The target was a DNA-binding protein from Alphaproteobacteria.

Target sequence: MSDAPSTIAPEFAGFFAALQERALAFPCCDTCARFHWYPMKACPHCRSSVISWRRIAGTGSLYSWTTVRHAFDPAWRDRLPYIVALVEFPDAPGVRLIANVAADPESLAIGMAVTPCFDDGVAIGKSGVTFVPAGNA

Starting nanobody (VHH), numbered sequentially along the chain: QVQLVESGGGLVQPGGSLRLSCVASGFTDNPYIMNWFRQAPGKEREFVAGVHNEYNAIYYADSVKGRFTVSRDDAKNTVYLQMNSLKPEDTGVYYCKRYDNSLGEYLWGQGTQVTVSS

A model of the two together, with the target as the first chain:
Amino acid sequence: MSDAPSTIAPEFAGFFAALQERALAFPCCDTCARFHWYPMKACPHCRSSVISWRRIAGTGSLYSWTTVRHAFDPAWRDRLPYIVALVEFPDAPGVRLIANVAADPESLAIGMAVTPCFDDGVAIGKSGVTFVPAGNA
Amino acid sequence: QVQLVESGGGLVQPGGSLRLSCVASGFTDNPYIMNWFRQAPGKEREFVAGVHNEYNAIYYADSVKGRFTVSRDDAKNTVYLQMNSLKPEDTGVYYCKRYDNSLGEYLWGQGTQVTVSS
């Protein structure tokens, strides 16, 4: 008996399992081939219950963000100001993932390419993945 | 005491090249993000290029892609900006910018002047 939820809800287990293998995966309906976020018992597009976790190429596109600048708790003084973003993925249309972006806020632009960096035990955001601007020349 | 010092600016003709350096001293925090910004007279400061050392991520503003290259020498705490095919619109004061975790704020260098005149 534990009524307190863990930090990871069971329906997200596939997402976090992929992160431990340094990959991104999202639920995809096997019947209509459409991705959705978040995980659901039935496909929101066609109501099929046949859903699997599909790994994707990790390159994303920055949809929107906000900069979190203030932590008046002294324990936060060794942290960078952080960015909370919605990231879209060309290889998983319709998915928008909330994640941190490690970049100077003044370098960000809507639609810019970002790539995932897989961290163990990330304190901020707790998603286990942080995005950085893509190193595209 | 933390400090950022830019160098390498100067006067060049269009099509010329310059190499800027940003030397960081007194920073103890890793990972780091270091960015180049520039400001032309009468204009707002704009992002030019940046690097995140831990992820080896190097990124550029669209206006300089293909002409400018960022590199770094972590043993010397230095980030470089190689500027090729310079244009008059590249004229401005170039600053490096880095976050200092111990201060909890971004710090700026004093800047180095780049002038591209025809």
């Amino acid at each position: 008996m534990s009524d307190a939820p863990s930090t990871i809800a069971p329906e997200f287990a596939g997402f976090f399992a992929a992160l431990q293998e340094r990959a991104l995966a999202f639920p995809c309906c096997d019947t209509c081939a459409r991705f959705h976020w978040y995980p659901m018992k039935a496909c929101p597009h066609c109501r099929s219950s046949v859903i699997s976790w599909r790994r994707i190429a990790g390159t994303g596109s920055l949809y929107s963000w906000t900069t979190v600048r203030h932590a008046f708790d002294p324990a936060w003084r060794d942290r960078l100001p952080y960015i909370v973003a919605l990231v879209e993925f060309p290889d998983a249309p319709g998915v928008r993932l909330i994640a941190n972006v490690a970049a100077d806020p003044e370098s960000l632009a809507i639609g810019m390419a970002v790539t995932p960096c897989f961290d163990d035990g990330v304190a901020i955001g707790k998603s286990g993945v942080t995005f950085v601007p893509a190193g595209n020349a | 005491q933390v400090q950022l010092v830019e160098s390498g600016g100067g006067l060049v003709q269009p099509g010329g090249s310059l190499r800027l350096s940003c030397v960081a001293s007194g920073f103890t925090d890793n990972p780091y993000i270091m960015n180049w910004f520039r400001q032309a007279p009468g204009k707002e400061r704009e992002f030019v290029a940046g690097v995140h050392n831990e992820y080896n991520a190097i990124y550029y503003a669209d206006s300089v892609k293909g002409r400018f290259t960022v590199s770094r020498d972590d043993a010397k705490n230095t980030v470089y900006l190689q500027m090729n095919s310079l244009k008059p619109e590249d004229t401005g004061v170039y600053y490096c910018k880095r976050y200092d975790n111990s201060l909890g704020e971004y710090l700026w260098g004093q800047g180095t002047q780049v002038t591209v005149s025809s």

All structures and outcomes described here were computed by a model, and none has been tested experimentally.

## Step 1: Y59I

With Y59I on the binder, predicted affinity decreased relative to the starting design. Tyr59, in CDR2, had packed against Pro133 on a target strand, whereas the variant could not be placed with confidence. Aromatic rings stack well on proline, and branched isoleucine may have been a poor substitute. Tyr59 stayed.

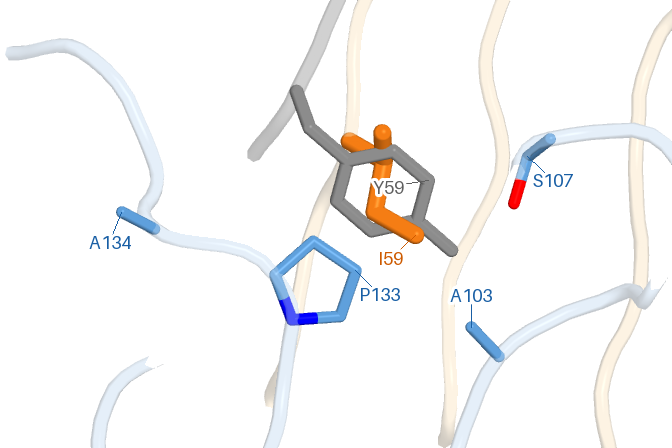
Y59I near target Ala103, Ser107 and Pro133, with the old side chain gray, the new one orange and target residues blue. The close-ups each come from a single predicted structure, whose polar contacts are dashed; a bond that most other predictions lack is treated as absent in the text.

## Step 2: N35H/G104Y

The binder bearing N35H/G104Y was predicted to underperform the current lead, still the starting design. Asn35 in CDR1 had hydrogen-bonded to Asp104 in a target loop, while the binder's Gly104 in CDR3 had no stable contact. No reliable complex emerged. Histidine may have crowded the aspartate, or losing glycine may have stiffened CDR3. Both mutations were dropped.

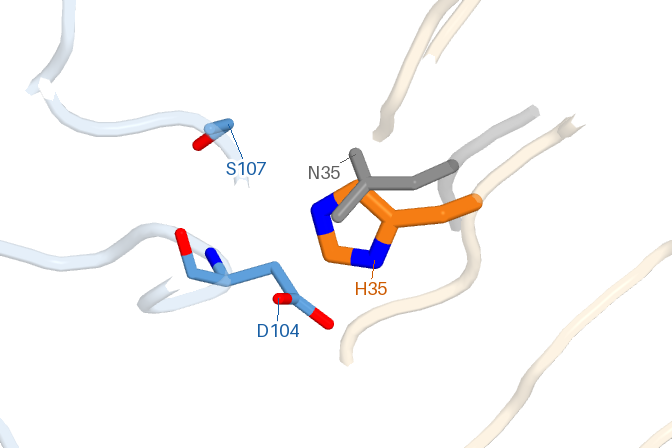
N35H beside target Asp104 and Ser107.

## Step 3: H52F/N101G

For H52F/N101G, the computed result was a loss relative to the current lead. His52 in CDR2 had rested on target Ala102, and Asn101 in CDR3 had only grazed target Asp78 and Leu80. The variant's binding mode was uncertain. A larger ring or a more flexible loop could have been responsible, and neither mutation was kept.

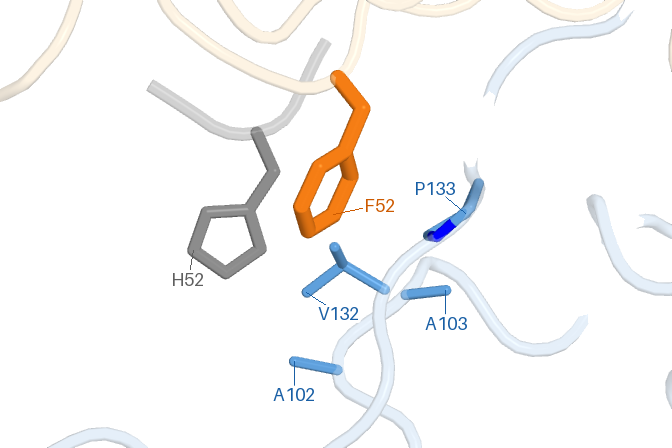
H52F with target Ala102, Ala103, Val132 and Pro133.

## Step 4: K97R

K97R was predicted to bind more loosely than the current lead. Lys97 in CDR3 had formed salt bridges with target Asp104 and Glu106, but with arginine the model found no dependable arrangement. Since the charge was conserved, the broader guanidinium group probably fitted this acidic site less well. Lysine remained.

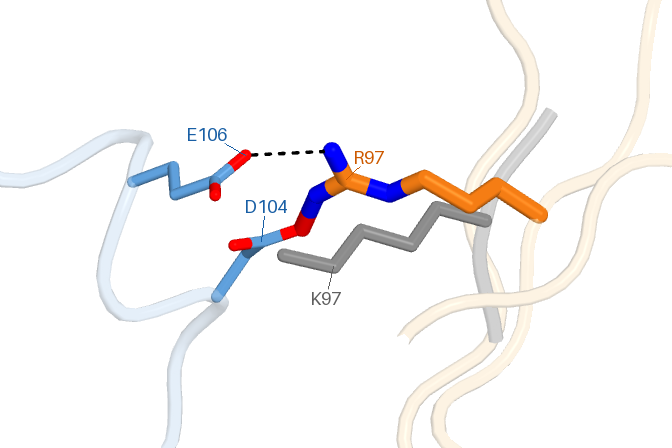
K97R beside target Asp104 and Glu106.

## Step 5: A57V/S102D

With A57V/S102D, predicted affinity roughly matched that of the current lead. Valine at CDR2 position 57 packed against target Val132 as alanine had, so its extra carbons found no new partner. Neither serine nor aspartate at CDR3 position 102 engaged the target consistently. The lead was unchanged.

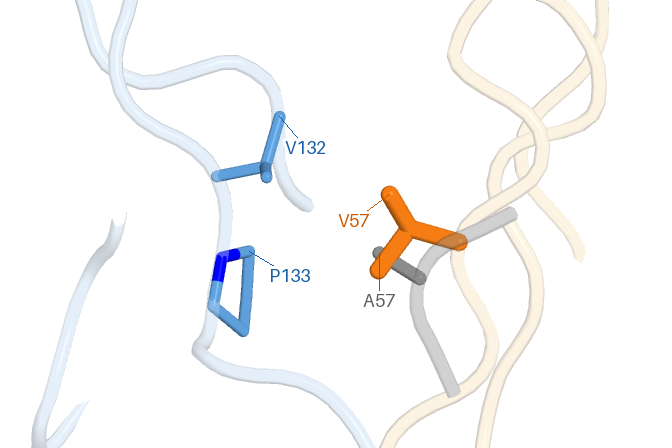
A57V with target Val132 and Pro133.

## Step 6: Y55I

The Y55I binder fell short of the current lead in the prediction. Tyr55 in CDR2 had lain against target Ala102, Cys117 and Val132 and hydrogen-bonded to Asp119. Isoleucine lacks both the reach and the hydroxyl, which plausibly explains why the variant had no well-defined position on the target. Tyr55 was retained.

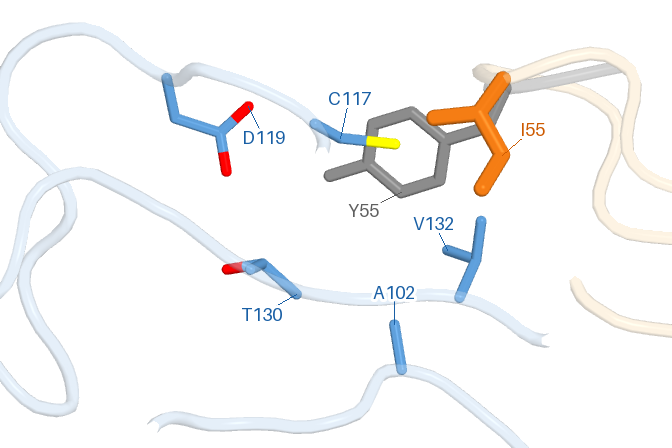
Y55I laid onto the earlier design's pose, with target Ala102, Cys117, Asp119, Thr130 and Val132.

## Step 7: I58N/Y59L

Modelled binding of I58N/Y59L showed a loss against the current lead. In CDR2, Ile58 had merely brushed the target loop from Ala134 to Asn136, while Tyr59 had packed on Pro133. The variant could not be docked reliably and was discarded. Together with step 1, this suggested that position 59 needed a ring, although I58N may have contributed.

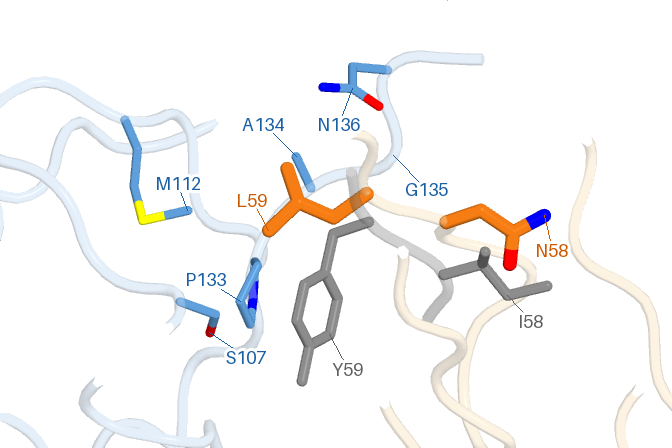
I58N/Y59L near target Ser107, Met112 and Pro133 to Asn136.

## Step 8: H52Y/E105L

H52Y/E105L was expected to bind more weakly than the current lead, and was set aside. The binder's Glu105 in CDR3 had lacked a lasting contact, whereas His52 had touched target Ala102. As with phenylalanine, a larger ring at 52 coincided with an uncertain complex, though the second mutation again clouded the cause.

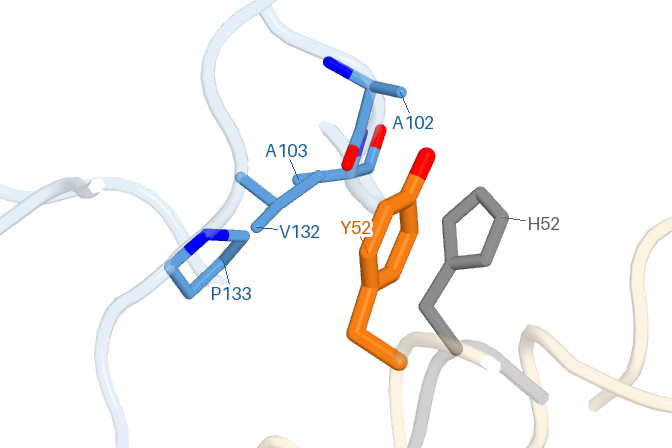
H52Y with target Ala102, Ala103, Val132 and Pro133.

## Step 9: H52Y/A57V

With H52Y/A57V, computed affinity decreased relative to the current lead. His52 and Ala57 had contacted target Ala102 and Val132, respectively, but no trustworthy placement was found for the variant. Because Val57 had been tolerated in step 5, Tyr52 was the likelier cause, perhaps through crowding. Neither was adopted.

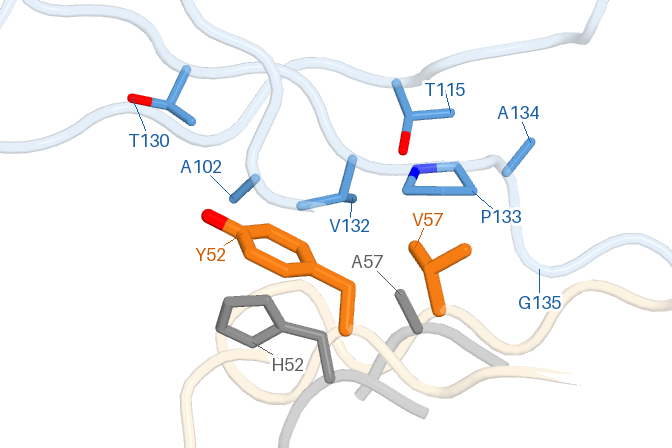
H52Y/A57V laid onto the earlier design's pose, with target residues including Ala102, Thr130, Val132 and Pro133.

## Step 10: N56D/Y99W

The binder bearing N56D/Y99W was predicted to outperform the current lead, and replaced it. In CDR3, Trp99 kept tyrosine's packing against target Leu80 and Pro81 and added a hydrogen bond to the Leu80 backbone. An indole suits such a loop, offering a broad nonpolar face and an NH donor. The binder's Ile33 also gained contact with target Ala102, and its Phe37 with Asp104. CDR2 position 56 had no steady partner before or after, so the contacts pointed to tryptophan, although it was not tested alone.

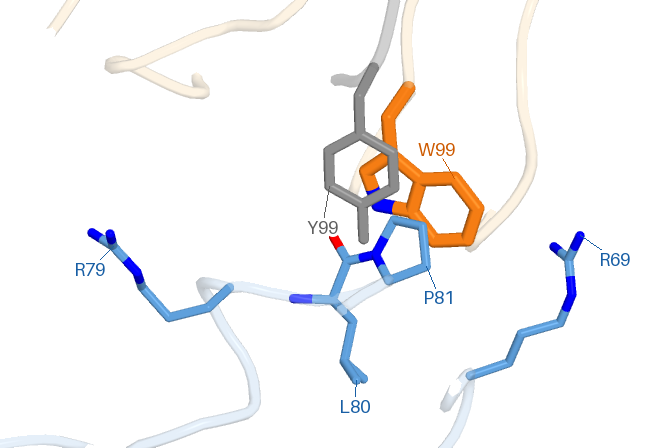
Y99W with target Arg69, Arg79, Leu80 and Pro81.

## Step 11: H52Y/W99Y

For H52Y/W99Y, the prediction was a loss relative to the current lead. The mutations removed the indole that had hydrogen-bonded to target Leu80 and enlarged the ring beside Ala102, leaving the complex poorly determined. Tyr99 had supported a defined interface in the starting design, so suspicion again fell on Tyr52, though both changes may have mattered. The lead kept His52 and Trp99.

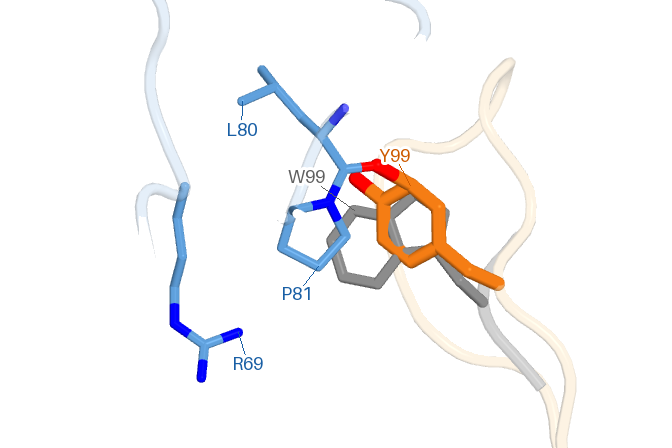
W99Y with target Arg69, Leu80 and Pro81.

## Step 12: N35S/I58T

N35S/I58T was predicted to bind far more tightly than the current lead, and took its place. In the previous lead, Asn35 had only packed against target Asp104; Ser35 both packed there and hydrogen-bonded, its short side chain perhaps letting the aspartate settle closer. Thr58, like isoleucine, only skimmed target Gly135.

Neighboring contacts shifted too. The binder's Tyr55 gained a hydrogen bond to target Thr130, Tyr59 reached Ala103, and Ile33 traded Ala102 for Asp104, while Lys97 lost its packing on Asp104 but kept its salt bridges. The gain could not be assigned to either mutation alone.

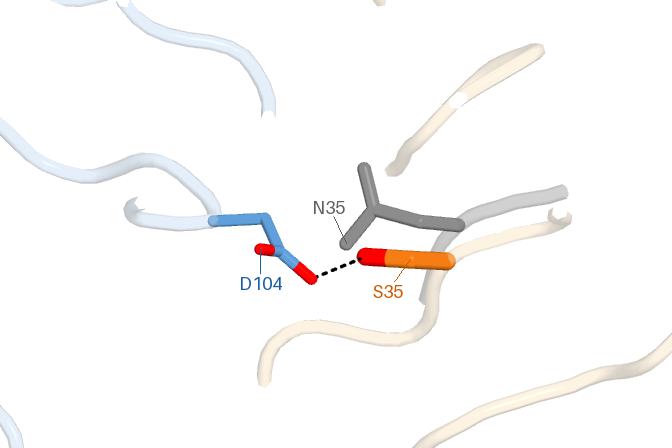
N35S beside target Asp104.

## Step 13: H52V

With H52V, predicted affinity increased relative to the current lead, and the mutation was carried forward. Valine packed on target Ala102 as histidine had. The binder's Ile33 moved from Asp104 back to Ala102, and Lys97 regained its packing on Asp104. A compact nonpolar side chain apparently suited the alanine's methyl group, consistent with the losses in every variant carrying a larger ring here.

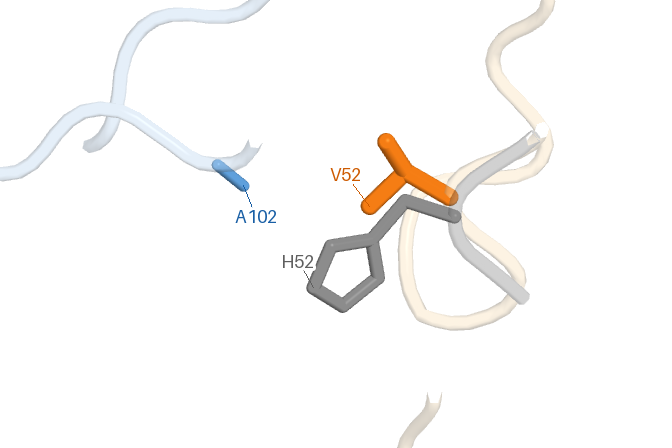
H52V beside target Ala102.

## Step 14: Y59F/Y106E

The Y59F/Y106E binder underperformed the current lead in the model and was not kept. Phe59 preserved packing on target Ala103, Ser107 and Pro133, but only touched Asp104, whose backbone Tyr59 had hydrogen-bonded. In CDR3, Tyr106 had packed on target Pro81; glutamate instead formed a salt bridge with Arg69 but lay near the target's own Glu106. The binder's Phe47 gained packing on Asp104 as Lys97 lost it. The missing hydroxyl, the lost ring or charge repulsion could each have outweighed the new salt bridge.

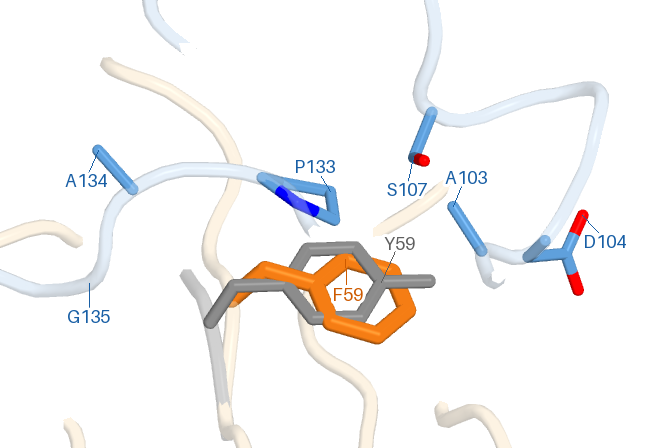
Y59F with target residues including Ala103, Asp104, Ser107 and Pro133.

## Step 15: I33V/N101I

Computed binding of I33V/N101I was about level with that of the current lead, which stayed. In CDR1, Val33 contacted target Ala103 and Asp104 in place of isoleucine's Ala102 and Ala103. Ile101 packed on Asp78, in a target helix that asparagine had only grazed. A nonpolar group offers little to an aspartate, which may explain the lack of benefit.

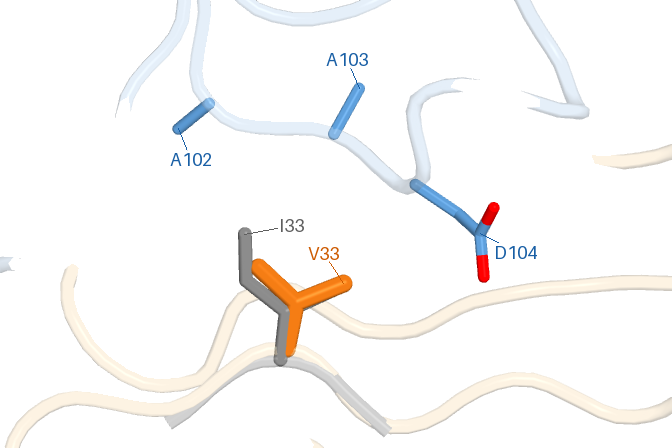
I33V with target Ala102, Ala103 and Asp104.

## Step 16: P31F/N101P

P31F/N101P was predicted to bind about as well as the current lead. In CDR1, Phe31 packed against target Arg79, which proline had scarcely reached. The binder's Pro101 brushed only Arg77, where asparagine had also skimmed Asp78 and Leu80. Aromatic rings can pair favorably with arginine, but the added contact brought no net advantage, and neither mutation was retained.

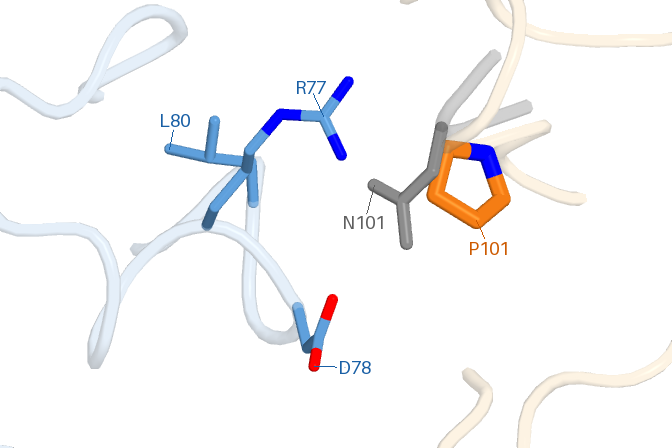
N101P near target Arg77, Asp78 and Leu80.

## What the predictions favor

The best design overall came from step 13 and carried N35S/H52V/N56D/I58T/Y99W. It had a confidently modelled interface and was predicted to bind far better than the starting design.

Final sequence: QVQLVESGGGLVQPGGSLRLSCVASGFTDNPYIMSWFRQAPGKEREFVAGVVNEYDATYYADSVKGRFTVSRDDAKNTVYLQMNSLKPEDTGVYYCKRWDNSLGEYLWGQGTQVTVSS

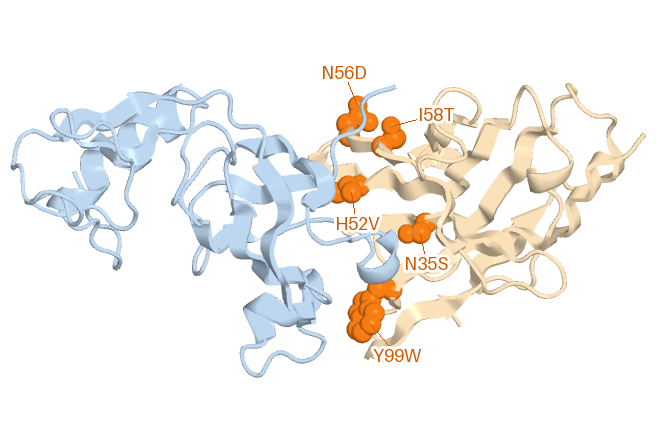
The final complex, with the target pale blue, the binder pale orange and side chains that differ from the start as orange spheres.

The predictions favored a binder built around the target segment from Ala102 to Ser107. Its acidic Asp104 and Glu106 were best met by lysine at binder position 97 and a small hydrogen-bonding serine at 35, supported by framework Phe37 and Phe47. Its alanines suited aliphatic side chains at 52 and 33.

Aromatics able to donate hydrogen bonds flanked this center: Tyr55 toward target Asp119 and Thr130, Tyr59 toward Pro133 and the Asp104 backbone, and Trp99 toward Leu80 and Pro81. In the final model, the binder's Tyr106 also covered Pro81, and its Glu54 paired with Arg79.

The predictions argued against arginine at binder position 97 and aliphatic replacements at 55 or 59. With less certainty, because these mutations came in pairs, they disfavored large rings at 52, histidine at 35, and removing the hydroxyl at 59 or placing an acid at 106. Added bulk at 31 or 57 and nonpolar residues at 101 offered no evident gain.